# Substitutions in a minibinder against a Brevibacillus DinB family protein

The target is a DinB family protein from Brevibacillus, and the sequence used here may be a single domain of it.

Its binding site combines a strand running through Ile118, Thr119 and Met120, a largely nonpolar helical surface that includes Phe53, Leu56, Phe134 and Met141, and loops bearing Asn36 and Lys73 to Lys77. The binder is a helical miniprotein of 63 residues.

Target sequence: MSTAILNSGKSIRKILVHQLQSLPEEYFNVQPVPFNNTVNWNVGHIIVSLNTFLSLCGIDTIDLPEGYPGLYKMGTKPADWTDAPPSKEELLQYLTSQLNHLSEVAPEALEGALNSPITMGPLQFEQKAELCNFAFVHEAMHASTIASLLKVIKHQESATK

Starting binder: MPSAAALARYSEPARQLLVALFGSEEEADRFIEHATDPEQILAILLGDYDDNDPEYRKVFGRR

Predicted complex (target, then binder):
């Protein structure tokens, strides 16, 4: 079970990194009217959130820049930013560093119960593996938002040739 | 502080998870008080909400 969860999480991240490597940087900070955020925000949020979820499972995390939570944590949005956000290159470095770190996580680190069961409305977590798996489900949902952002951005770009 | 009804929907470990995710007890407690159904929880988790919607502005302490 734990090996399958880690392999799925690494696979999702590999697909995301591959997609973003080919994406011109100019698309990272475009916010189409229907959206509350950008590709940049979704990527940063994936990075910050994975560290938070792993830490709550008792798993060591990579170090992130001190300012990342203020840009990307739950409840933030690009409209509130006052300075230029991190670059595509910087974000890809952290995505890749987290992917490499996941390969160092022993499956045994996901075994066992959380110190206390977590009930948060419809969300319930009893096992470390469940919380870690949710971190990867959460990443996949944001990756889908990125795909939707890009579809709209590219469509609008074609219409204004 | 969240109302007793709001706290009944969230276990204490869930509050601690939200504090870690928001990085703030104040923001977490505001979320617990005001984000009352699964659709709101998911929308906030994904950043997929209308920032002008009064229901979401309450959660973030905005006018």
């Amino acid at each position: 079970m734990s090996t399958a969860i880690l392999n799925s999480g690494k696979s999702i991240r590999k697909i995301l990194v591959h997609q973003l490597q080919s994406l011109p940087e100019e698309y990272f900070n475009v916010q189409p009217v229907p959206f509350n955020n950008t590709v940049n925000w979704n990527v940063g949020h994936i990075i910050v959130s994975l560290n938070t979820f792993l830490s709550l499972c008792g798993i060591d995390t990579i170090d992130l820049p001190e300012g990342y939570p203020g840009l990307y944590k739950m409840g933030t949005k690009p409209a509130d930013w006052t300075d230029a956000p991190p670059s595509k290159e910087e974000l890809l470095q952290y995505l890749t560093s987290q992917l490499n770190h996941l390969s160092e996580v022993a499956p045994e680190a996901l075994e066992g119960a959380l110190n206390s069961p977590i009930t948060m409305g419809p969300l319930q977590f009893e096992q470390k593996a469940e919380l870690c798996n949710f971190a990867f489900v959460h990443e996949a949902m944001h990756a889908s938002t990125i795909a939707s952002l890009l579809k709209v951005i590219k469509h609008q770009e074609s219409a204004t040739k | 502080m969240p109302s007793a009804a709001a706290l009944a929907r969230y276990s204490e470990p869930a509050r601690q998870l939200l504090v870690a995710l928001f990085g703030s007890e104040e923001e977490a407690d505001r979320f617990i008080e005001h984000a009352t159904d699964p659709e709101q929880i998911l929308a906030i988790l994904l950043g997929d909400y209308d920032d002008n919607d009064p229901e979401y502005r309450k959660v973030f302490g905005r006018r």

All structures and binding effects described here are computed, and none has been measured. Each step is built on and compared with the baseline, the best design up to that point.

## 1. Serine 11 to threonine, phenylalanine 60 to threonine

With threonine at both positions 11 and 60, predicted binding is unchanged. Binder Thr11 keeps serine's hydrogen bonds to the backbone of target Thr119 and adds packing against that residue, while Thr60 gives up the ring's contact with target Gly75. The effects may be small or may cancel. Neither substitution is kept.

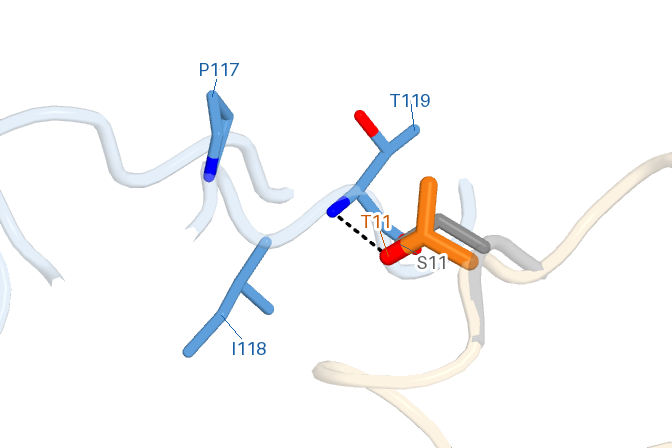
Serine 11 (gray) to threonine (orange), with target Pro117, Ile118 and Thr119 in blue. Here and below, any dashes link polar atoms that lie close in one sampled model; the text follows the consensus of the predictions, so the two can differ.

## 2. Proline 38 to alanine

Changing proline 38 to alanine leaves predicted affinity about the same. Either residue in the binder's fourth helix rests against target Pro122, so this contact does not appear to need the binder's proline ring. The baseline keeps Pro38.

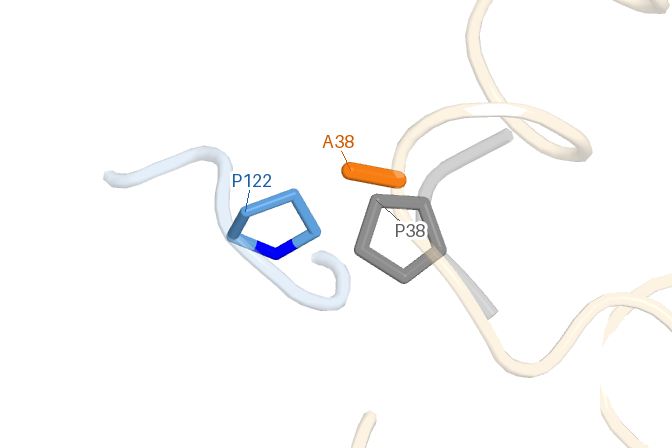
Proline 38 to alanine, beside target Pro122.

## 3. Arginine 9 to valine

The design with arginine 9 changed to valine is predicted to bind more tightly and becomes the baseline. This first-helix position makes a backbone hydrogen bond to target Gly121 with either side chain. Elsewhere, binder Arg62 gains packing against target Lys77, but that also happens in step 1 without benefit. The contacts do not explain the gain.

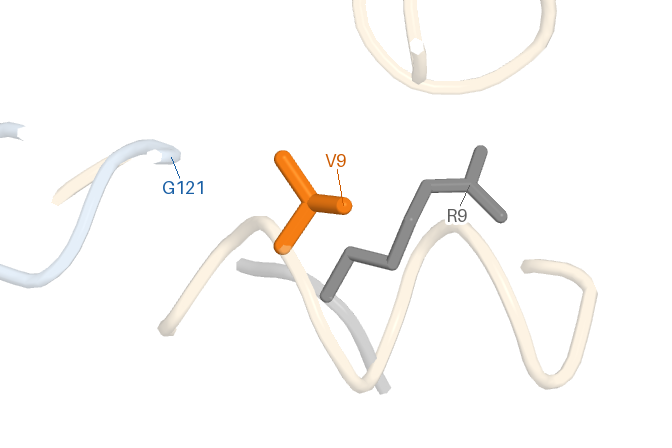
Arginine 9 to valine, beside target Gly121.

## 4. Serine 11 to asparagine

Serine 11 to asparagine brings a predicted gain and is carried forward. This binder loop residue retains its hydrogen bonds and packing with target Thr119, and now also bonds to the backbone of target Pro117 and lies against Ile118. The amide reaches farther than the hydroxyl of serine or threonine, which probably lets it engage more of the strand's edge.

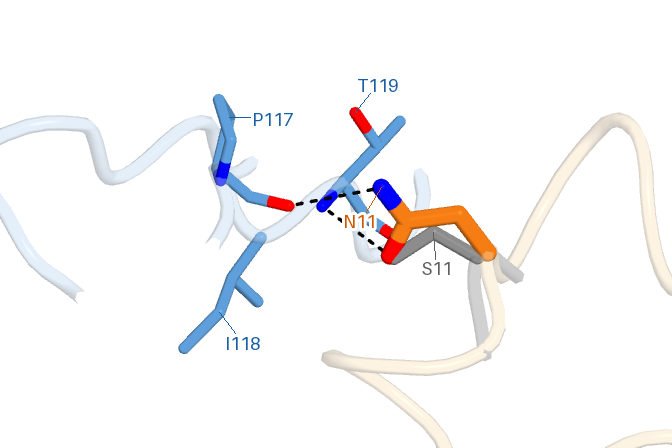
Serine 11 to asparagine, with target Pro117, Ile118 and Thr119.

## 5. Leucine 18 to methionine

Predicted binding holds level when leucine 18 becomes methionine. From the binder's second helix, the flexible side chain reaches target Met74 as well as Met120, and binder Asp51 gains a backbone hydrogen bond to target Asn36. However, binder Leu17 loses target Met120, suggesting that packing is mostly redistributed. Leu18 stays.

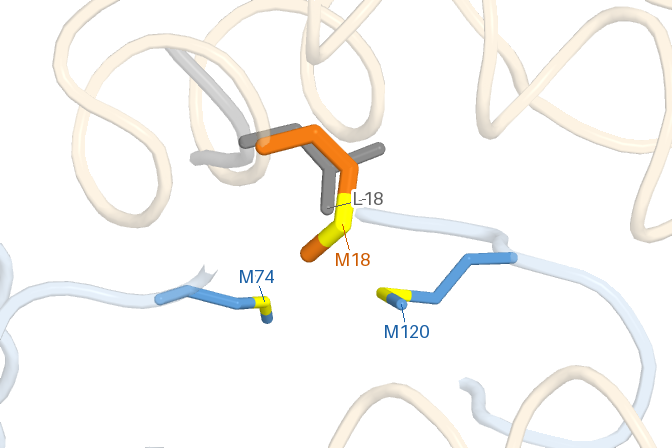
Leucine 18 to methionine, with target Met74 and Met120.

## 6. Leucine 17 to methionine, glutamate 27 to aspartate, isoleucine 41 to alanine

Together, Met17, Asp27 and Ala41 make no clear difference to predicted affinity and are set aside. Binder Met17 trades target Phe53 for Leu56 and Ile118 while keeping Met120. The shorter Asp27 loses the salt bridge to target Lys73, and Ala41 lacks even isoleucine's glancing contact. Either the salt bridge contributes little or the new packing offsets its loss.

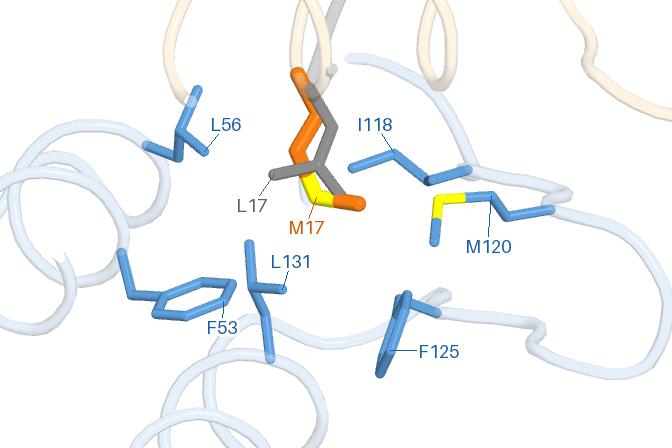
Leucine 17 to methionine, among target residues including Phe53, Leu56, Ile118 and Met120.

## 7. Alanine 20 to tyrosine

Alanine 20 to tyrosine causes a large predicted loss, and the baseline stands. The alanine methyl group in the second helix sits against target Leu56. With tyrosine, the binder cannot be placed reliably on the target, so there are no new contacts to inspect. A plausible reading is that the bulky, rigid ring has no room here.

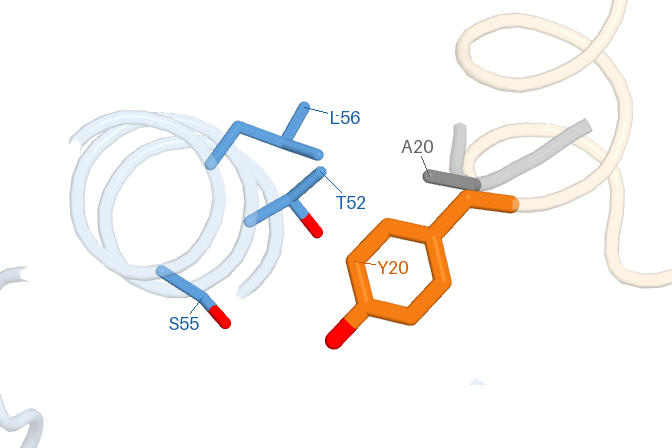
Alanine 20 to tyrosine, with target Thr52, Ser55 and Leu56.

## 8. Asparagine 11 to serine, isoleucine 44 to valine

Restoring Ser11 while introducing Val44 gives much the same predicted binding, and neither is adopted. Serine gives up the contacts with target Pro117 and Ile118. In the fourth helix, Val44 settles against target Met74, which isoleucine only grazes, and binder Ile41 gains target Met120. Given step 4, this packing may compensate for losing asparagine, though Val44 is not tested alone.

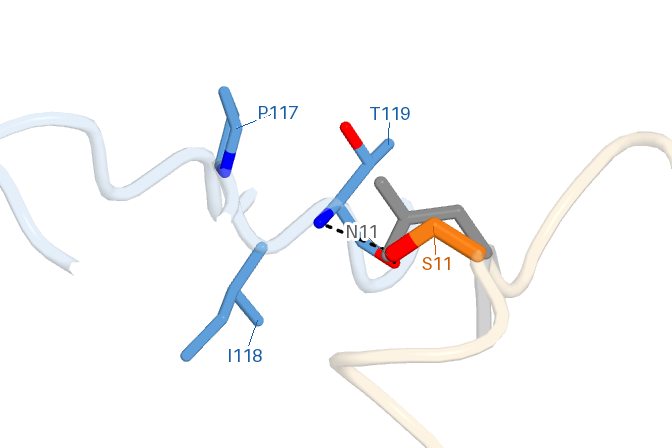
Asparagine 11 to serine, with target Pro117, Ile118 and Thr119.

## 9. Valine 9 to lysine, leucine 21 to phenylalanine, leucine 45 to methionine

The combination of Lys9, Phe21 and Met45 is predicted to bind about as tightly as the baseline, which is retained. Lys9 preserves the backbone bond to target Gly121, and Phe21 adds target Ser49 to leucine's contacts. Met45 shifts from target Met74 and Met120 to Phe134 and loses the backbone bond to His138. Lysine's tolerance in this combination cautions against attributing step 3 simply to removal of a positive charge.

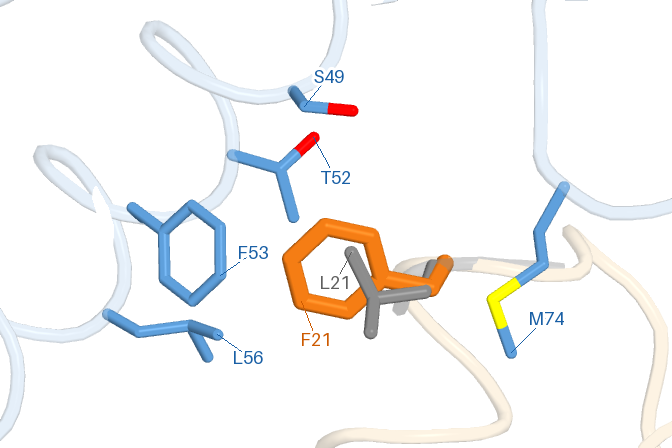
Leucine 21 to phenylalanine, with target Ser49, Thr52, Phe53, Leu56 and Met74.

## 10. Proline 13 to glycine

Predicted binding is improved by changing proline 13 to glycine, which joins the baseline. Proline, early in the second helix, lies against target Ser116, Pro117 and Ile118, whereas glycine hardly meets them. Binder Leu17 and Leu21 also shed some packing, but Gln16 gains a hydrogen bond to target Ser116. Removing the ring may let the helix settle differently beside the strand.

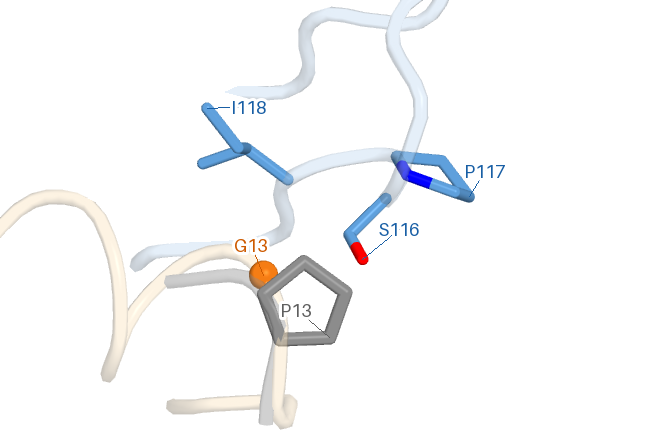
Proline 13 to glycine, with target Ser116, Pro117 and Ile118.

## 11. Asparagine 11 to arginine, leucine 18 to valine, leucine 42 to lysine

With Arg11, Val18 and Lys42, the binder is predicted to bind far more weakly, and the set is discarded. No dependable bound arrangement emerges. In the baseline, Asn11 bonds to the target backbone, Leu18 contacts target Met120 and Leu42 contacts target Met141. Disturbed hydrogen bonding, a shortened nonpolar side chain or a charge beside methionine could each contribute, and this step cannot separate them.

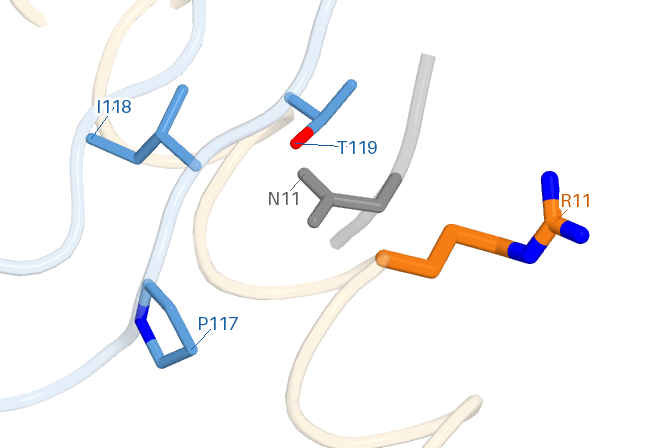
Asparagine 11 to arginine, with target Pro117, Ile118 and Thr119.

## 12. Alanine 20 to glutamine

Alanine 20 to glutamine yields neither a predicted gain nor a loss, so alanine remains. Glutamine keeps the contact with target Leu56, which binder Leu17 now also reaches. Position 20 thus accepts something longer than alanine, perhaps because glutamine can bend away where the tyrosine ring cannot.

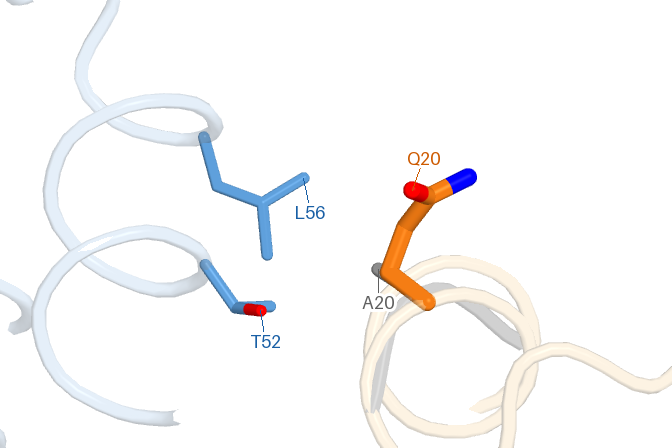
Alanine 20 to glutamine, with target Thr52 and Leu56.

## 13. Glutamine 16 to leucine

Predicted affinity is essentially unaltered by glutamine 16 to leucine, which is not kept. The nonpolar side chain cannot make the hydrogen bond to target Ser116, and binder Leu46 loses contact with target His142. Since that bond seems dispensable, it is unlikely to account by itself for the gain in step 10.

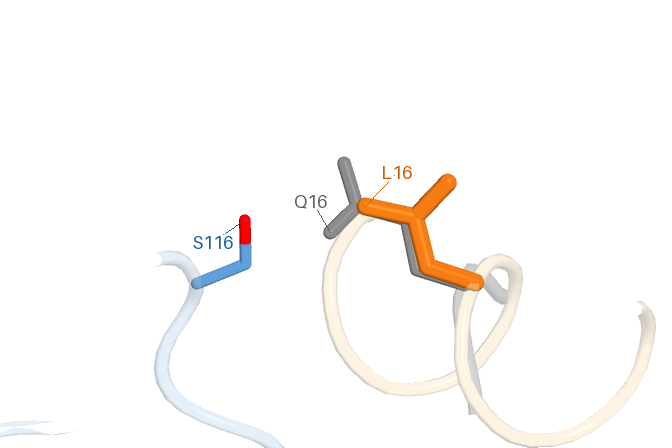
Glutamine 16 to leucine, beside target Ser116.

## 14. Alanine 5 to glutamate, leucine 7 to arginine, leucine 45 to phenylalanine

Predicted affinity is higher with Glu5, Arg7 and Phe45, and all three enter the baseline. Positions 5 and 7 in the first helix have no lasting target contact before or after. Phe45 keeps leucine's packing against target Met74 and Met120 and its backbone bond to His142, but not the one to His138.

Among other shifts, binder Leu18 gains target Met74 and binder Leu42 gains target Pro122, while binder Gly47 loses its bond to target Asn37. Aromatic rings often pack well against methionine, which makes Phe45 a plausible contributor, but its effect is not isolated from those of the new charges.

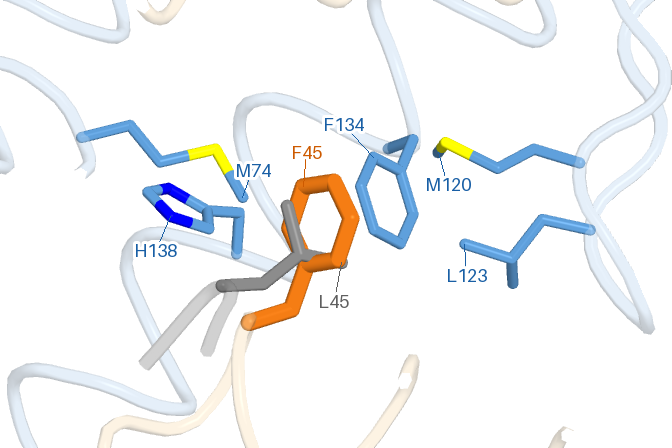
Leucine 45 to phenylalanine, with target Met74, Met120, Leu123, Phe134 and His138.

## 15. Valine 9 to arginine, asparagine 11 to serine

Returning to both Arg9 and Ser11 reduces predicted binding, so the baseline keeps Val9 and Asn11. Arg9 loses the backbone hydrogen bond to target Gly121. Ser11 still bonds to target Pro117 and Thr119 here, but no longer lies against Ile118. The result agrees with steps 3 and 4, and suggests that asparagine's value may include packing as well as hydrogen bonding.

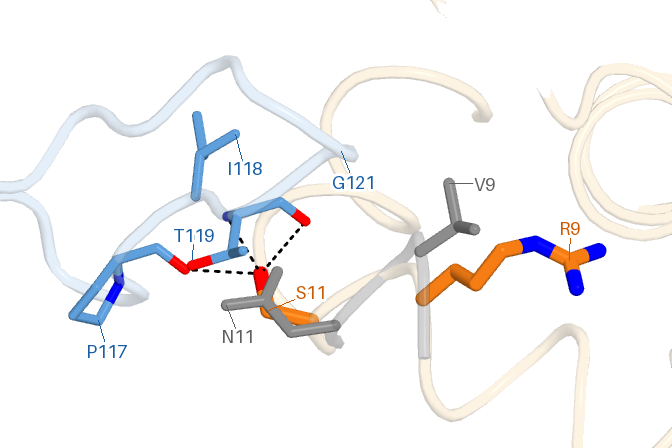
Asparagine 11 to serine and valine 9 to arginine, with target Pro117, Ile118, Thr119 and Gly121.

## 16. Serine 24 to aspartate, glutamate 55 to proline

Introducing Asp24 and Pro55 produces a predicted gain, and both are kept. Neither position, in a loop and the fifth helix respectively, holds a target contact in either design. Elsewhere, binder Leu17 regains target Met120, binder Ile44 meets target Met74, and the Phe45 backbone bonds to target His138. Binder Leu18 and Phe31 leave target Met74, and the salt bridge to target Lys73 disappears. An indirect effect on the binder's shape is possible, but cannot be assigned to either substitution.

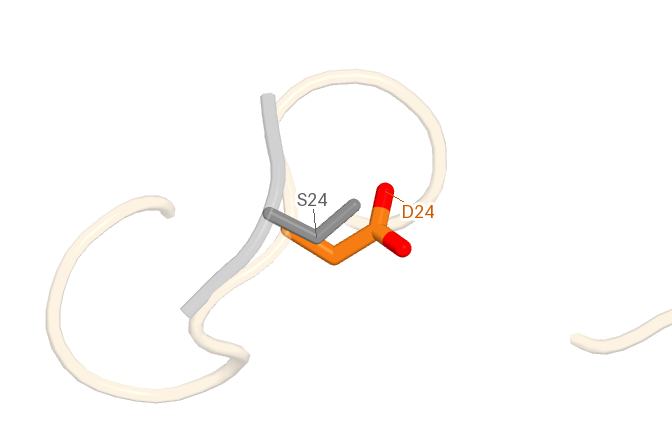
Serine 24 to aspartate, with no target residue near enough to show.

## 17. Aspartate 50 to lysine

Aspartate 50 to lysine leaves predicted binding where it is. This loop position only brushes target Asn36 with either side chain, which may be why reversing its charge matters so little. Asp50 is retained.

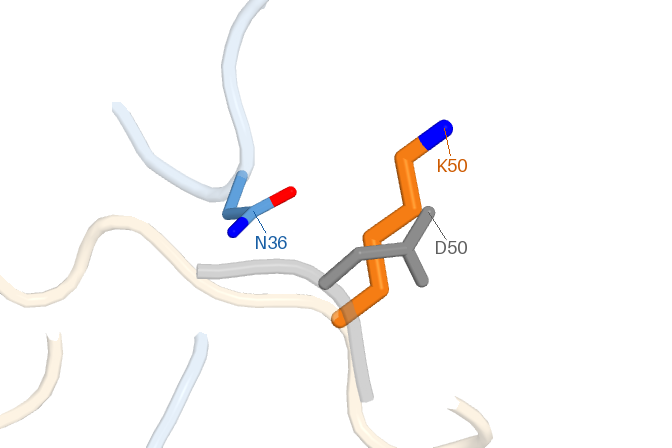
Aspartate 50 to lysine, beside target Asn36.

## The resulting design

The best design is the baseline from step 16, predicted to bind far more tightly than the start, with a confidently modelled interface. It carries Glu5, Arg7, Val9, Asn11, Gly13, Asp24, Phe45 and Pro55.

Final binder: MPSAEARAVYNEGARQLLVALFGDEEEADRFIEHATDPEQILAIFLGDYDDNDPPYRKVFGRR

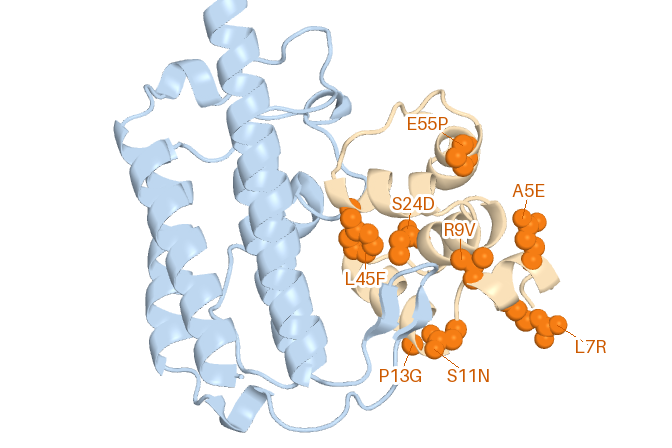
The whole final complex, with the target in pale blue, the binder in pale orange and side chains that differ from the start as orange spheres.

## What this target wants from a binder

Along the target's Pro117 to Gly121 stretch, the predictions favor backbone hydrogen bonds from binder positions 9 and 11. Valine at 9, asparagine at 11 and glycine at nearby 13 each improve predicted binding as single substitutions, though only asparagine has a direct explanation in its contacts.

They also favor a nonpolar face around the target's methionines. Binder Tyr10, Ala14, Leu17, Leu18 and Ile41 cover target Met120, while binder Leu21, Phe22 and Ile44 cover target Met74. Phe45 spans both and, in the final model, reaches target Leu123, Phe134 and His138. Binder Asp51 and Arg63 form salt bridges with target Lys77 and Asp80 respectively, but their importance is untested.

The predictions argue against a bulky ring at binder position 20, where alanine suffices, and against combining Arg11, Val18 and Lys42. Added contacts alone often leave predicted affinity unchanged, whereas substitutions away from the interface, such as Asp24 with Pro55, can raise it.